An antibody Fv against a helical face of PTS system cellobiose-specific IIA

The site on PTS system cellobiose-specific IIA, from an Erysipelotrichaceae bacterium, is a helical surface where aromatic and aliphatic side chains lie among serines, asparagines and charged groups. A binder has to cover the greasy parts while leaving each polar group either a hydrogen-bond partner or access to water. All structures and binding outcomes here were computed, not measured, and may be mistaken.

Target sequence: MKNMELTCFNIISNAGAAKSAFLDALSAIKIKQFDSAKTKLKEGEHFLREAHKTHMGIISQEASGIKTEFSLLLMHAEDQINTAEIIKILVDELIQLYPKK

Starting antibody Fv: VH: EVQLVESGGGLVQPGGSLRLSCAASGFSLSMFVMHWVRQAPGKGLEWVASIVAFFGSTSYADSVKGRFTISADTSKNTAYLQMNSLRAEDTAVYYCARSQFTNRALAILYWGQGTLVTVSS VL: DIQMTQSPSSLSASVGDRVTITCRASQSIGDNSAWYQQKPGKAPKLLIYSASSLQSGVPSRFSGSRSGTDFTLTISSLQPEDFATYYCQQSDDDDDIILTFGQGTKVEIK

This is the structural model for those sequences.
Amino acid sequence: MKNMELTCFNIISNAGAAKSAFLDALSAIKIKQFDSAKTKLKEGEHFLREAHKTHMGIISQEASGIKTEFSLLLMHAEDQINTAEIIKILVDELIQLYPKK
Amino acid sequence: EVQLVESGGGLVQPGGSLRLSCAASGFSLSMFVMHWVRQAPGKGLEWVASIVAFFGSTSYADSVKGRFTISADTSKNTAYLQMNSLRAEDTAVYYCARSQFTNRALAILYWGQGTLVTVSS
Amino acid sequence: DIQMTQSPSSLSASVGDRVTITCRASQSIGDNSAWYQQKPGKAPKLLIYSASSLQSGVPSRFSGSRSGTDFTLTISSLQPEDFATYYCQQSDDDDDIILTFGQGTKVEIK
């Protein structure tokens, strides 16, 4: 497997883990497990940060003069980071709709 | 929540075949590197095989190349290990595992409970 | 293939002792190592990733470090629940995905 393909898949995997953790946080809120939800949100933020860190590695390489080839896989990796951020925003809002009693 | 459940272990004669299954839930199997890791009784951990279902890419330990085949059915969110030409040294608990990228490396955060494969006359 | 040579194979220690386990990679792997704890009858548990990063939920008495190709797991003050077998692991980020575990270190009660 090519080094760039693994780098893009690294981003896709971390974004996927973030999405799963954010959705697990929402599920925990639904059953009033508020401490578990807080832990899951932090885990999701960690995975999202890992995806961004790997993405910044690509940007840093390009800024140093090494051309990044266009690929649909790189575009997919970008879409997955963005999707994870959108899910985080929606989960943050949905959690506010649930009673904390 | 992330869950991995192995099945298909059992007693089999040398030269026989067995197929292990790993049912995944709480995540899409195609978005991660999945592994089989085995542990012979009283021995250490041995990586067996990996699959990136997204690419259809597979890799194998030298000890199992040509005899074992890892595969995945993404519609069932399940990974498989087809084990052929089994030998006594293949006797082990087989774990299904999902790794996470940390920088450029893989670390295994989630493990199944394991399924015992015994190869004996 | 990259080999991970782990030492010692076993050690005896008392509660409160400082424990150090070493793993040597056969070639440079940067910080691409992880450490696992395994208790009898259980699946392994991730302790350390990226040579020195502590996994969430793991007690701070565990730490990891690297010097060249030598990786060290340290338990600063051994607790009763720390008697287990420990494994180092590397993954190559080359064209193929290959995982390699060390042989394991059994930590026993003195």
């Amino acid at each position: 497997m090519k080094n760039m393909e693994l780098t893009c898949f690294n981003i896709i995997s971390n974004a996927g883990a973030a999405k799963s953790a954010f959705l697990d946080a929402l599920s925990a809120i639904k059953i009033k497990q508020f401490d578990s939800a807080k832990t899951k949100l932090k885990e999701g933020e960690h995975f999202l940060r890992e995806a961004h860190k790997t993405h910044m590695g690509i940007i840093s390489q390009e800024a140093s003069g090494i051309k990044t080839e266009f690929s649909l896989l790189l575009m997919h990796a970008e879409d997955q980071i963005n999707t994870a951020e959108i899910i985080k925003i929606l989960v943050d809002e949905l959690i506010q709709l649930y009673p904390k009693k | 929540e992330v869950q991995l459940v192995e099945s298909g272990g059992g007693l089999v004669q040398p030269g026989g075949s067995l197929r292990l299954s790993c049912a995944a839930s709480g995540f899409s199997l195609s978005m991660f590197v999945m592994h089989w890791v085995r542990q012979a009784p009283g021995k250490g951990l041995e990586w067996v095989a990996s699959i990136v279902a997204f690419f259809g890419s597979t890799s194998y330990a030298d000890s199992v190349k040509g005899r074992f085949t890892i595969s995945a059915d993404t519609s069932k969110n399940t990974a498989y290990l087809q084990m052929n030409s089994l030998r006594a040294e293949d006797t082990a608990v087989y774990y299904c595992a999902r790794s996470q990228f940390t920088n450029r490396a893989l670390a295994i955060l989630y493990w199944g409970q394991g399924t015992l494969v015994t190869v004996s006359s | 293939d990259i080999q991970m040579t782990q030492s010692p194979s076993s050690l005896s220690a008392s509660v409160g002792d400082r424990v150090t386990i070493t793993c040597r990679a056969s070639q440079s792997i940067g910080d691409n190592s992880a450490w696992y704890q395994q208790k009898p009858g259980k699946a392994p548990k991730l302790l350390i990733y990226s040579a020195s990063s502590l996994q969430s939920g793991v007690p701070s008495r565990f730490s990891g470090s690297r010097s060249g190709t030598d990786f060290t797991l340290t338990i600063s003050s051994l607790q009763p629940e720390d008697f287990a077998t420990y494994y180092c692991q590397q993954s190559d980020d080359d064209d193929d995905i290959i995982l390699t575990f060390g042989q394991g270190t059994k930590v026993e009660i003195k």

Residues were numbered sequentially along each chain, not by an antibody convention. At the start, heavy-chain Val33, Val52, Phe54, Phe55 and Phe101 gathered around target Phe9, while the heavy-chain backbone made hydrogen bonds to target Asn10, Ser13, Ser20 and Asp24. Each variant was built from and compared with the best design so far, the incumbent.

Heavy-chain Phe55→Met + Thr102→Glu greatly reduced predicted binding. Phe55, in CDR-H2, had rested against target Met1, Glu5, Phe9 and Leu73, while Thr102, in CDR-H3, had grazed target Glu50. No reliable complex emerged. Losing the ring or bringing two carboxylates together could each have been responsible.

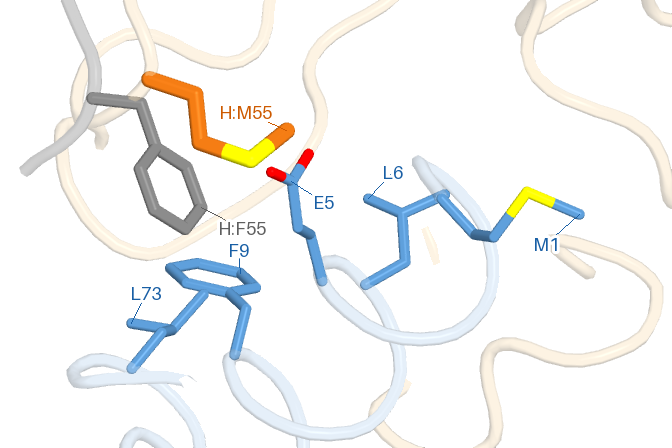
Heavy-chain Phe55→Met beside target Met1, Glu5, Phe9 and Leu73, with the old side chain gray, the new one orange and target residues blue. These views use one predicted model apiece and draw its polar contacts as dashes; the description keeps to bonds found in a majority of the models.

With heavy-chain Phe54→Glu + Phe101→Ser and light-chain Ile97→Gln, predicted binding was sharply reduced. Phe54 had covered target Phe9, Leu73 and His76, and Phe101 had met target Phe9, Asn10 and Ser13. Ile97 had only brushed target Leu6. The variant could not be placed with confidence, plausibly because polar side chains had replaced two rings around a hydrophobic patch.

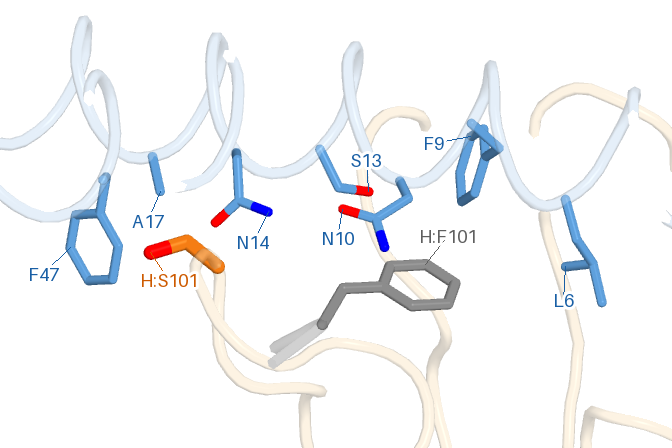
Heavy-chain Phe101→Ser, overlaid on the incumbent's pose, near target Phe9, Asn10 and Ser13.

The CDR-H1 pair, heavy-chain Ser30→Thr + Phe32→Val, left predicted binding much reduced. Ser30 had been marginal to target Phe9, whereas Phe32 had lain against target Ser13 and Ala17. Small residues leave room on a helix for a ring, and valine may have been too short to fill it, though the new geometry was uncertain.

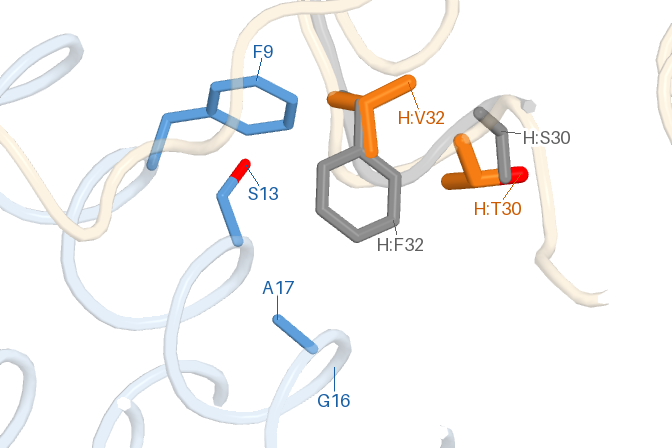
Heavy-chain Ser30→Thr + Phe32→Val, overlaid on the incumbent's pose, near target Phe9, Ser13, Gly16 and Ala17.

Heavy-chain Phe32→Met + Phe54→Ile also reduced predicted binding by a wide margin. Both positions stayed hydrophobic, but the rings facing target Ala17 and Phe9 were gone, and no dependable arrangement was found. Hydrophobicity alone seemed insufficient at one position at least.

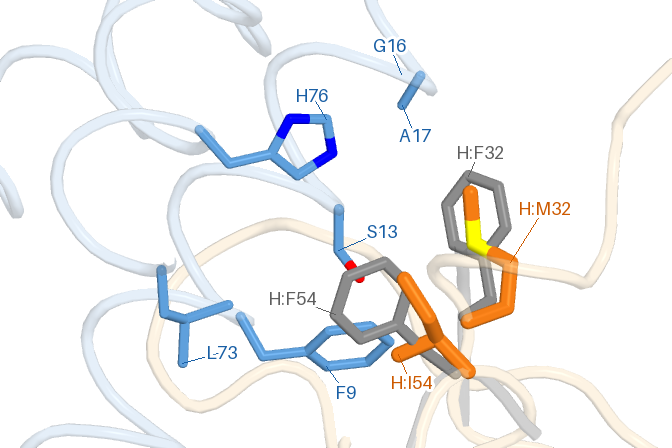
Heavy-chain Phe32→Met + Phe54→Ile, overlaid on the incumbent's pose, with target Phe9, Ala17, Leu73 and His76.

Heavy-chain Met31→Asp + light-chain Asp96→Gln improved predicted binding. Asp31, in CDR-H1, kept the backbone hydrogen bond to target Ser13 and added contact with target Ile12. Light-chain position 96, in CDR-L3, only skimmed target Met1 before and after. That made Asp31 the likelier contributor, although the swaps were not separated. Both entered the incumbent.

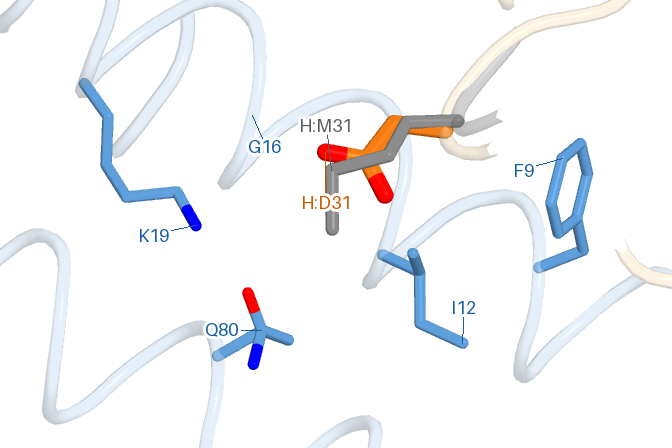
Heavy-chain Met31→Asp among target Phe9, Ile12, Gly16, Lys19 and Gln80.

For heavy-chain Gly26→Asn + Asp31→Asn + Phe54→Met, predicted binding was reduced. Asn31 preserved the aspartate's contacts without its charge, and Met54 stayed on target Phe9 while trading Leu73 and His76 for Ile12. Backbone hydrogen bonds from heavy-chain position 26 to target Ser20 and from heavy-chain Glu1 to target Asp24 disappeared. Loosening that edge may have outweighed a contact gained between heavy-chain Val33 and target Phe9.

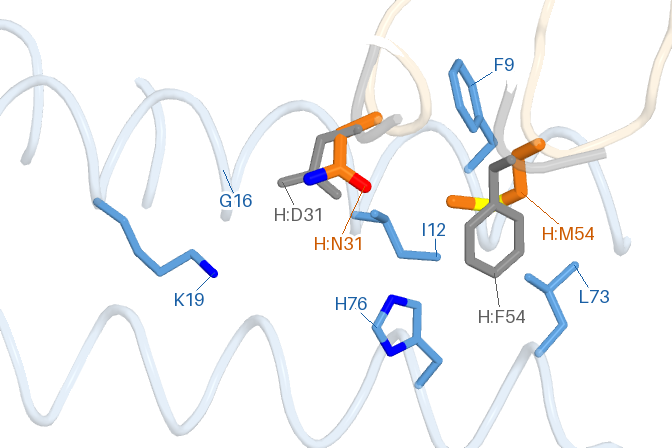
Heavy-chain Asp31→Asn + Phe54→Met with target Phe9, Ile12, Lys19, Leu73 and His76.

Heavy-chain Phe55→Ile + Gln100→Ile strongly reduced predicted binding. Gln100, in CDR-H3, had hydrogen-bonded to target Asn14 and leaned on target Phe47. Isoleucine could supply neither that bond nor the broad face that Phe55 had offered target Phe9. Without a credible model of the complex, the two costs could not be told apart.

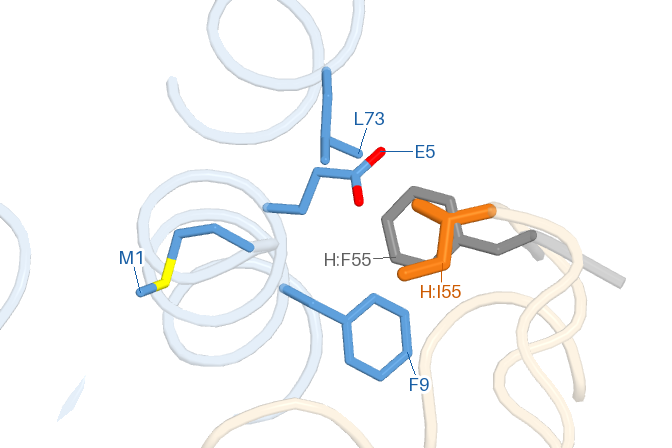
Heavy-chain Phe55→Ile beside target Met1, Glu5, Phe9 and Leu73.

Heavy-chain Thr102→Tyr + Arg104→Asp greatly improved predicted binding, and both CDR-H3 swaps were carried forward. Thr102 had lacked a steady partner, whereas tyrosine reached target Phe47. Asp104 gave up arginine's hydrogen bond to target Asn3 and only brushed target Met1 and Asn10.

Elsewhere, heavy-chain Val2, Arg98 and Tyr110 gained hydrogen bonds to target Asp24, Ser20 and Lys40, respectively. Heavy-chain Gly26 and Gln100 lost theirs, and heavy-chain Phe32 left target Ser13. The new aromatic pairing and this resettling of the interface were plausible causes, but neither swap could be credited alone.

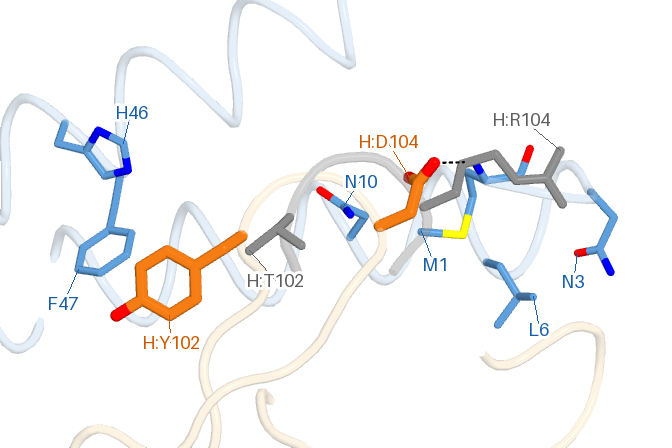
Heavy-chain Thr102→Tyr + Arg104→Asp with target Met1, Asn3, Asn10 and Phe47.

Combining heavy-chain Gly26→Ala + Asp31→Tyr with light-chain Asp93→Phe reduced predicted binding. Tyr31 kept the contacts with target Ile12 and Ser13, reached target Gln80 and hydrogen-bonded to target His76. Ala26 remained marginal to target Ser20, and light-chain position 93 had no stable partner in either form. The contacts, which had grown, did not explain the loss.

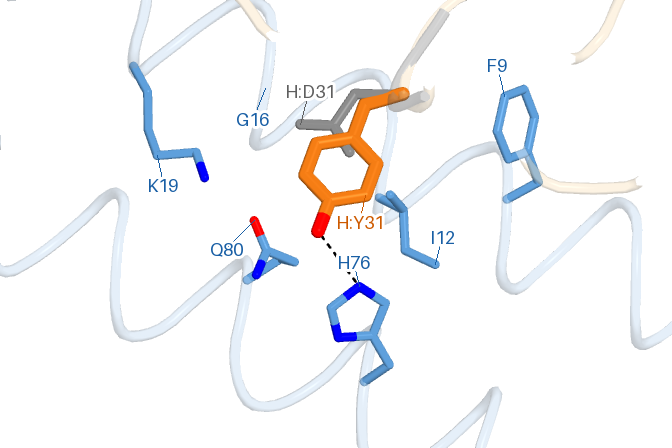
Heavy-chain Asp31→Tyr near target Ile12, Lys19, His76 and Gln80.

After heavy-chain Val33→Tyr + Phe101→Thr + Tyr102→Asp, predicted binding was severely reduced. The swaps stripped CDR-H3 of the rings that had met target Phe9 and Phe47, and added bulk where Val33 had lightly touched Phe9. Either lost aromatic cover or crowding might have explained why the variant found no convincing fit.

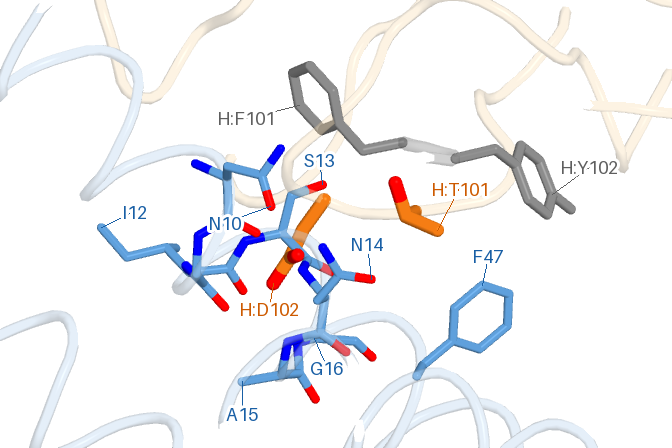
Heavy-chain Phe101→Thr + Tyr102→Asp, overlaid on the incumbent's pose, with target Asn10, Ser13, Asn14 and Phe47.

With heavy-chain Phe54→Leu + Asn103→Gly and light-chain Gln96→Asp, predicted binding was improved, and the variant became the incumbent. Leu54 held target Phe9 while letting go of Leu73 and His76, and heavy-chain Val33 closed onto the same ring. Gly103 retained the hydrogen bond to target Asn10, which ran through the backbone and needed no side chain. The restored light-chain Asp96, like the glutamine, made no lasting contact. A closer fit around target Phe9 or an easier turn in CDR-H3 may have helped.

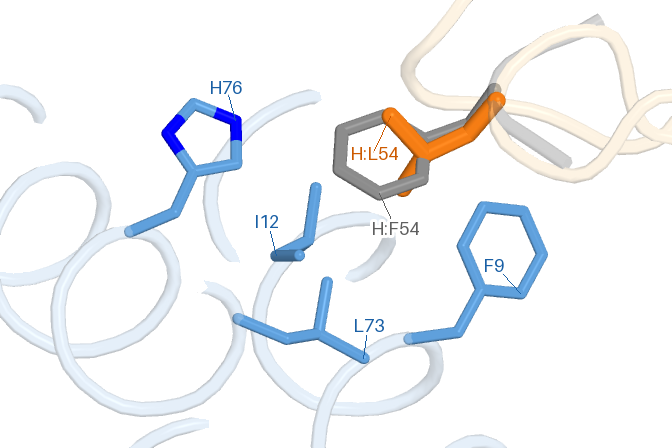
Heavy-chain Phe54→Leu beside target Phe9, Ile12, Leu73 and His76.

Heavy-chain Phe32→Leu + light-chain Gln55→Tyr reduced predicted binding steeply. Phe32 had covered target Gly16 and Ala17, and Gln55, in CDR-L2, had hydrogen-bonded to target Glu43. The new contacts could not be established. Branched leucine may have suited that flat stretch poorly, or tyrosine may not have fitted where the amide had.

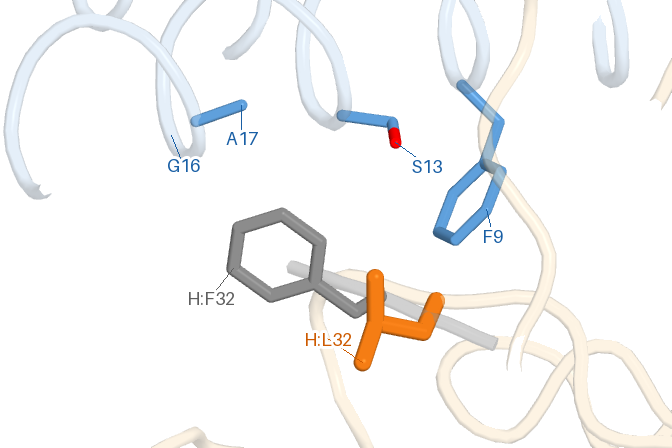
Heavy-chain Phe32→Leu near target Phe9, Ser13, Gly16 and Ala17.

Heavy-chain Asp31→Met + Phe101→Asn likewise left predicted binding greatly reduced. Asp31 had engaged target Ile12 and Ser13, and Phe101 had spanned target Phe9, Asn10 and Ser13. The variant had no well-defined placement. Because Met31 had been compatible with the starting interface, loss of the ring was the stronger suspect.

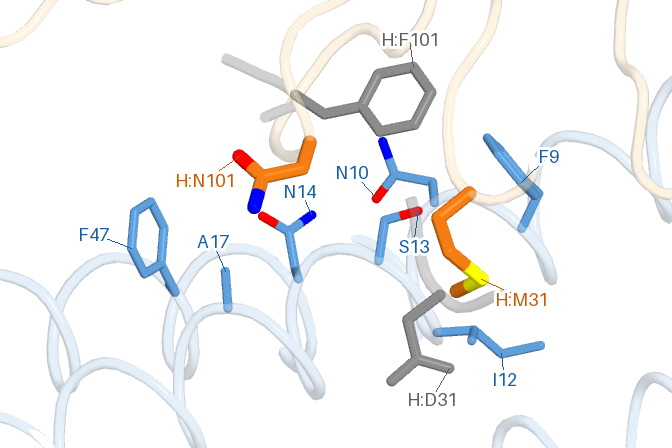
Heavy-chain Asp31→Met + Phe101→Asn with target Phe9, Asn10, Ile12 and Ser13.

In the variant with heavy-chain Ile108→Leu + light-chain Gln55→Leu, predicted binding was reduced. Position 108 made no steady contact either way, but light-chain Leu55 could not keep the hydrogen bond to target Glu43. Heavy-chain Tyr102 also left target Phe47, and the bonds to target Asp24 and Ser20 passed from heavy-chain Val2 and Arg98 to Glu1 and Gly26. This partial return to the starting contacts suggested a shift of the Fv, which either swap could have caused.

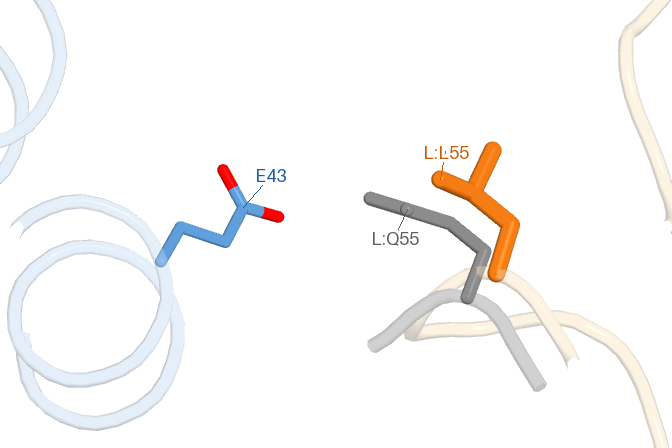
Light-chain Gln55→Leu opposite target Glu43.

Heavy-chain Asp31→Tyr + Phe55→Ile sharply reduced predicted binding. Tyr31 again added contacts with target His76 and Gln80. Ile55 kept target Glu5 and Leu73 but lost Phe9. Heavy-chain Leu54 picked up target Ile12, while light-chain Gln55 lost its bond to target Glu43. Uncovering Phe9 was a reasonable explanation, consistent with the earlier variants that lacked heavy-chain Phe55, although Tyr31 may have shared the blame.

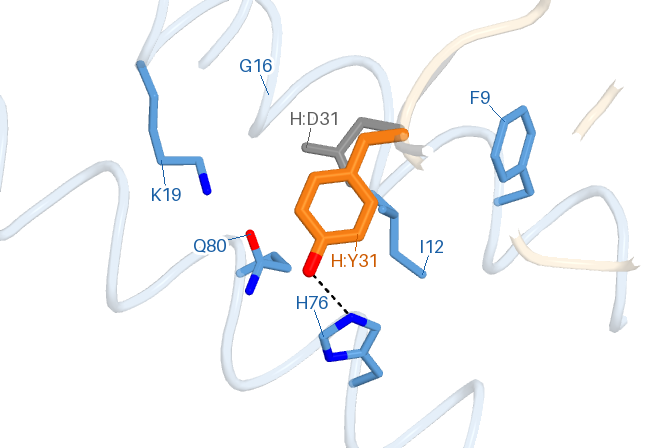
Heavy-chain Asp31→Tyr with target Phe9, Ile12, His76 and Gln80.

For heavy-chain Leu54→Tyr + Phe101→Val + Leu109→Glu, predicted binding was much reduced. Leu54 and Phe101 had both pressed on target Phe9, and Leu109 had lain at the fringe of target Glu43. No trustworthy complex resulted. Shrinking Phe101 fitted the earlier pattern, though added bulk at 54 or charge repulsion at 109 could have contributed.

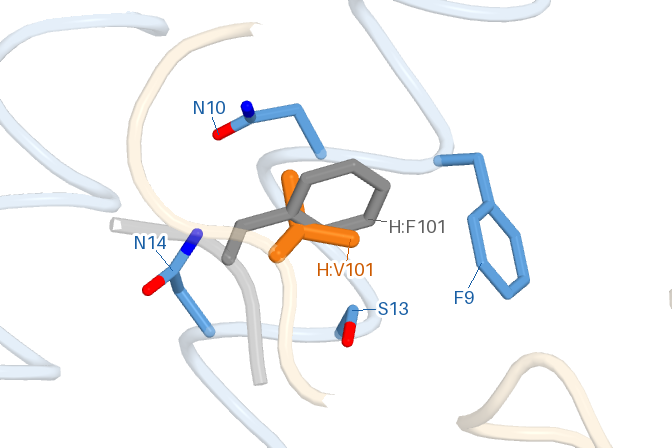
Heavy-chain Phe101→Val beside target Phe9, Asn10, Ser13 and Asn14.

Heavy-chain Phe32→Leu + Tyr110→Arg strongly reduced predicted binding. The ring over target Gly16 and Ala17 was removed again, and a cation replaced the CDR-H3 tyrosine that had hydrogen-bonded to target Lys40. Poorer packing and repulsion were both plausible, but the variant's position was too uncertain to show either.

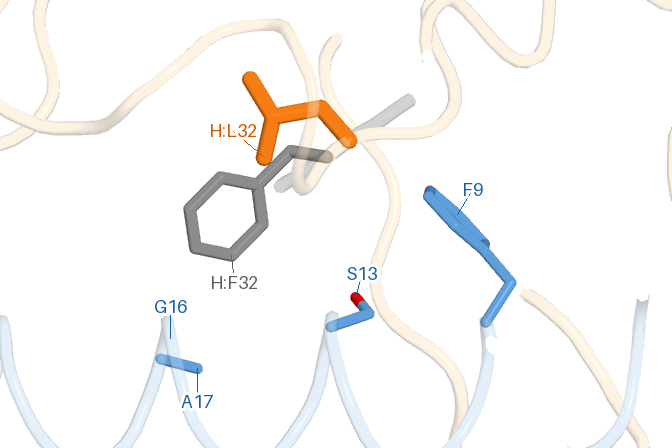
Heavy-chain Phe32→Leu facing target Ser13, Gly16 and Ala17.

Heavy-chain Gly26→Leu + Phe27→Thr + Arg98→Gln reduced predicted binding. Positions 26 and 27 had only grazed target Ser20. Now both hydrogen-bonded to it, Leu26 reached target Leu23, and heavy-chain Glu1 bonded to target Ser27. However, Gln98 lost arginine's bond to Ser20, heavy-chain Tyr110 released target Lys40, and heavy-chain Phe101 slipped off target Asn10. Gains at the rim apparently did not repay these CDR-H3 losses.

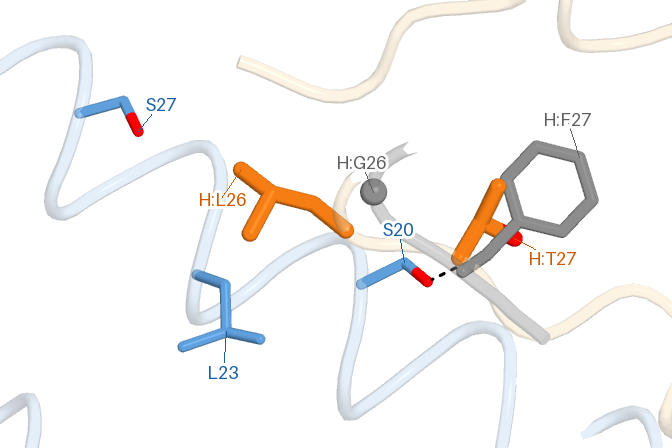
Heavy-chain Gly26→Leu + Phe27→Thr near target Ser20, Leu23 and Ser27.

The best design overall carried heavy-chain Met31→Asp + Phe54→Leu + Thr102→Tyr + Asn103→Gly + Arg104→Asp, with the light chain back at its starting sequence. Its predicted binding was greatly improved over the start, and its interface was modelled with confidence.

Final antibody Fv: VH: EVQLVESGGGLVQPGGSLRLSCAASGFSLSDFVMHWVRQAPGKGLEWVASIVALFGSTSYADSVKGRFTISADTSKNTAYLQMNSLRAEDTAVYYCARSQFYGDALAILYWGQGTLVTVSS VL: DIQMTQSPSSLSASVGDRVTITCRASQSIGDNSAWYQQKPGKAPKLLIYSASSLQSGVPSRFSGSRSGTDFTLTISSLQPEDFATYYCQQSDDDDDIILTFGQGTKVEIK

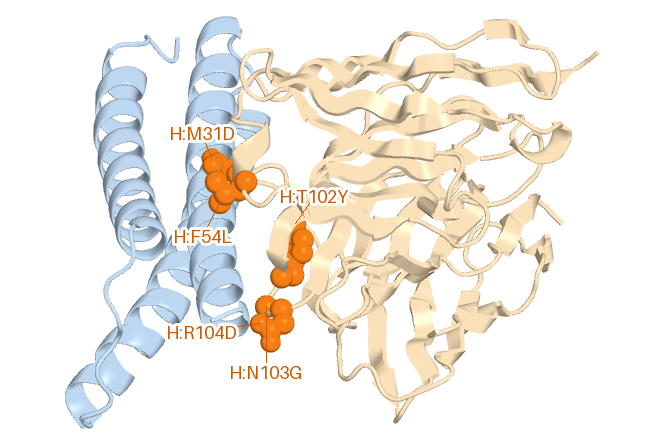
The whole final complex, with the target pale blue, the binder pale orange and side chains that differ from the start as orange spheres.

The predictions favored a hydrophobic enclosure for target Phe9, built from heavy-chain Val33, Val52, Leu54, Phe55 and Phe101. They also favored rings at heavy-chain 32, over target Gly16 and Ala17, and at heavy-chain 102, against target Phe47. Leucine served at position 54, but every variant that replaced heavy-chain Phe32, Phe55 or Phe101 had greatly reduced predicted binding, although always alongside other swaps.

Around that core, the preferred design had aspartate at heavy-chain 31 and 104, and backbone hydrogen bonds from heavy-chain 2, 31 and 103 to target Asp24, Ser13 and Asn10. Heavy-chain Arg98, heavy-chain Tyr110 and light-chain Gln55 supplied polar partners for target Ser20, Lys40 and Glu43. The predictions argued against smaller or polar replacements for the central rings, against tyrosine at heavy-chain 31, and against giving up those polar partners for extra contacts at the rim.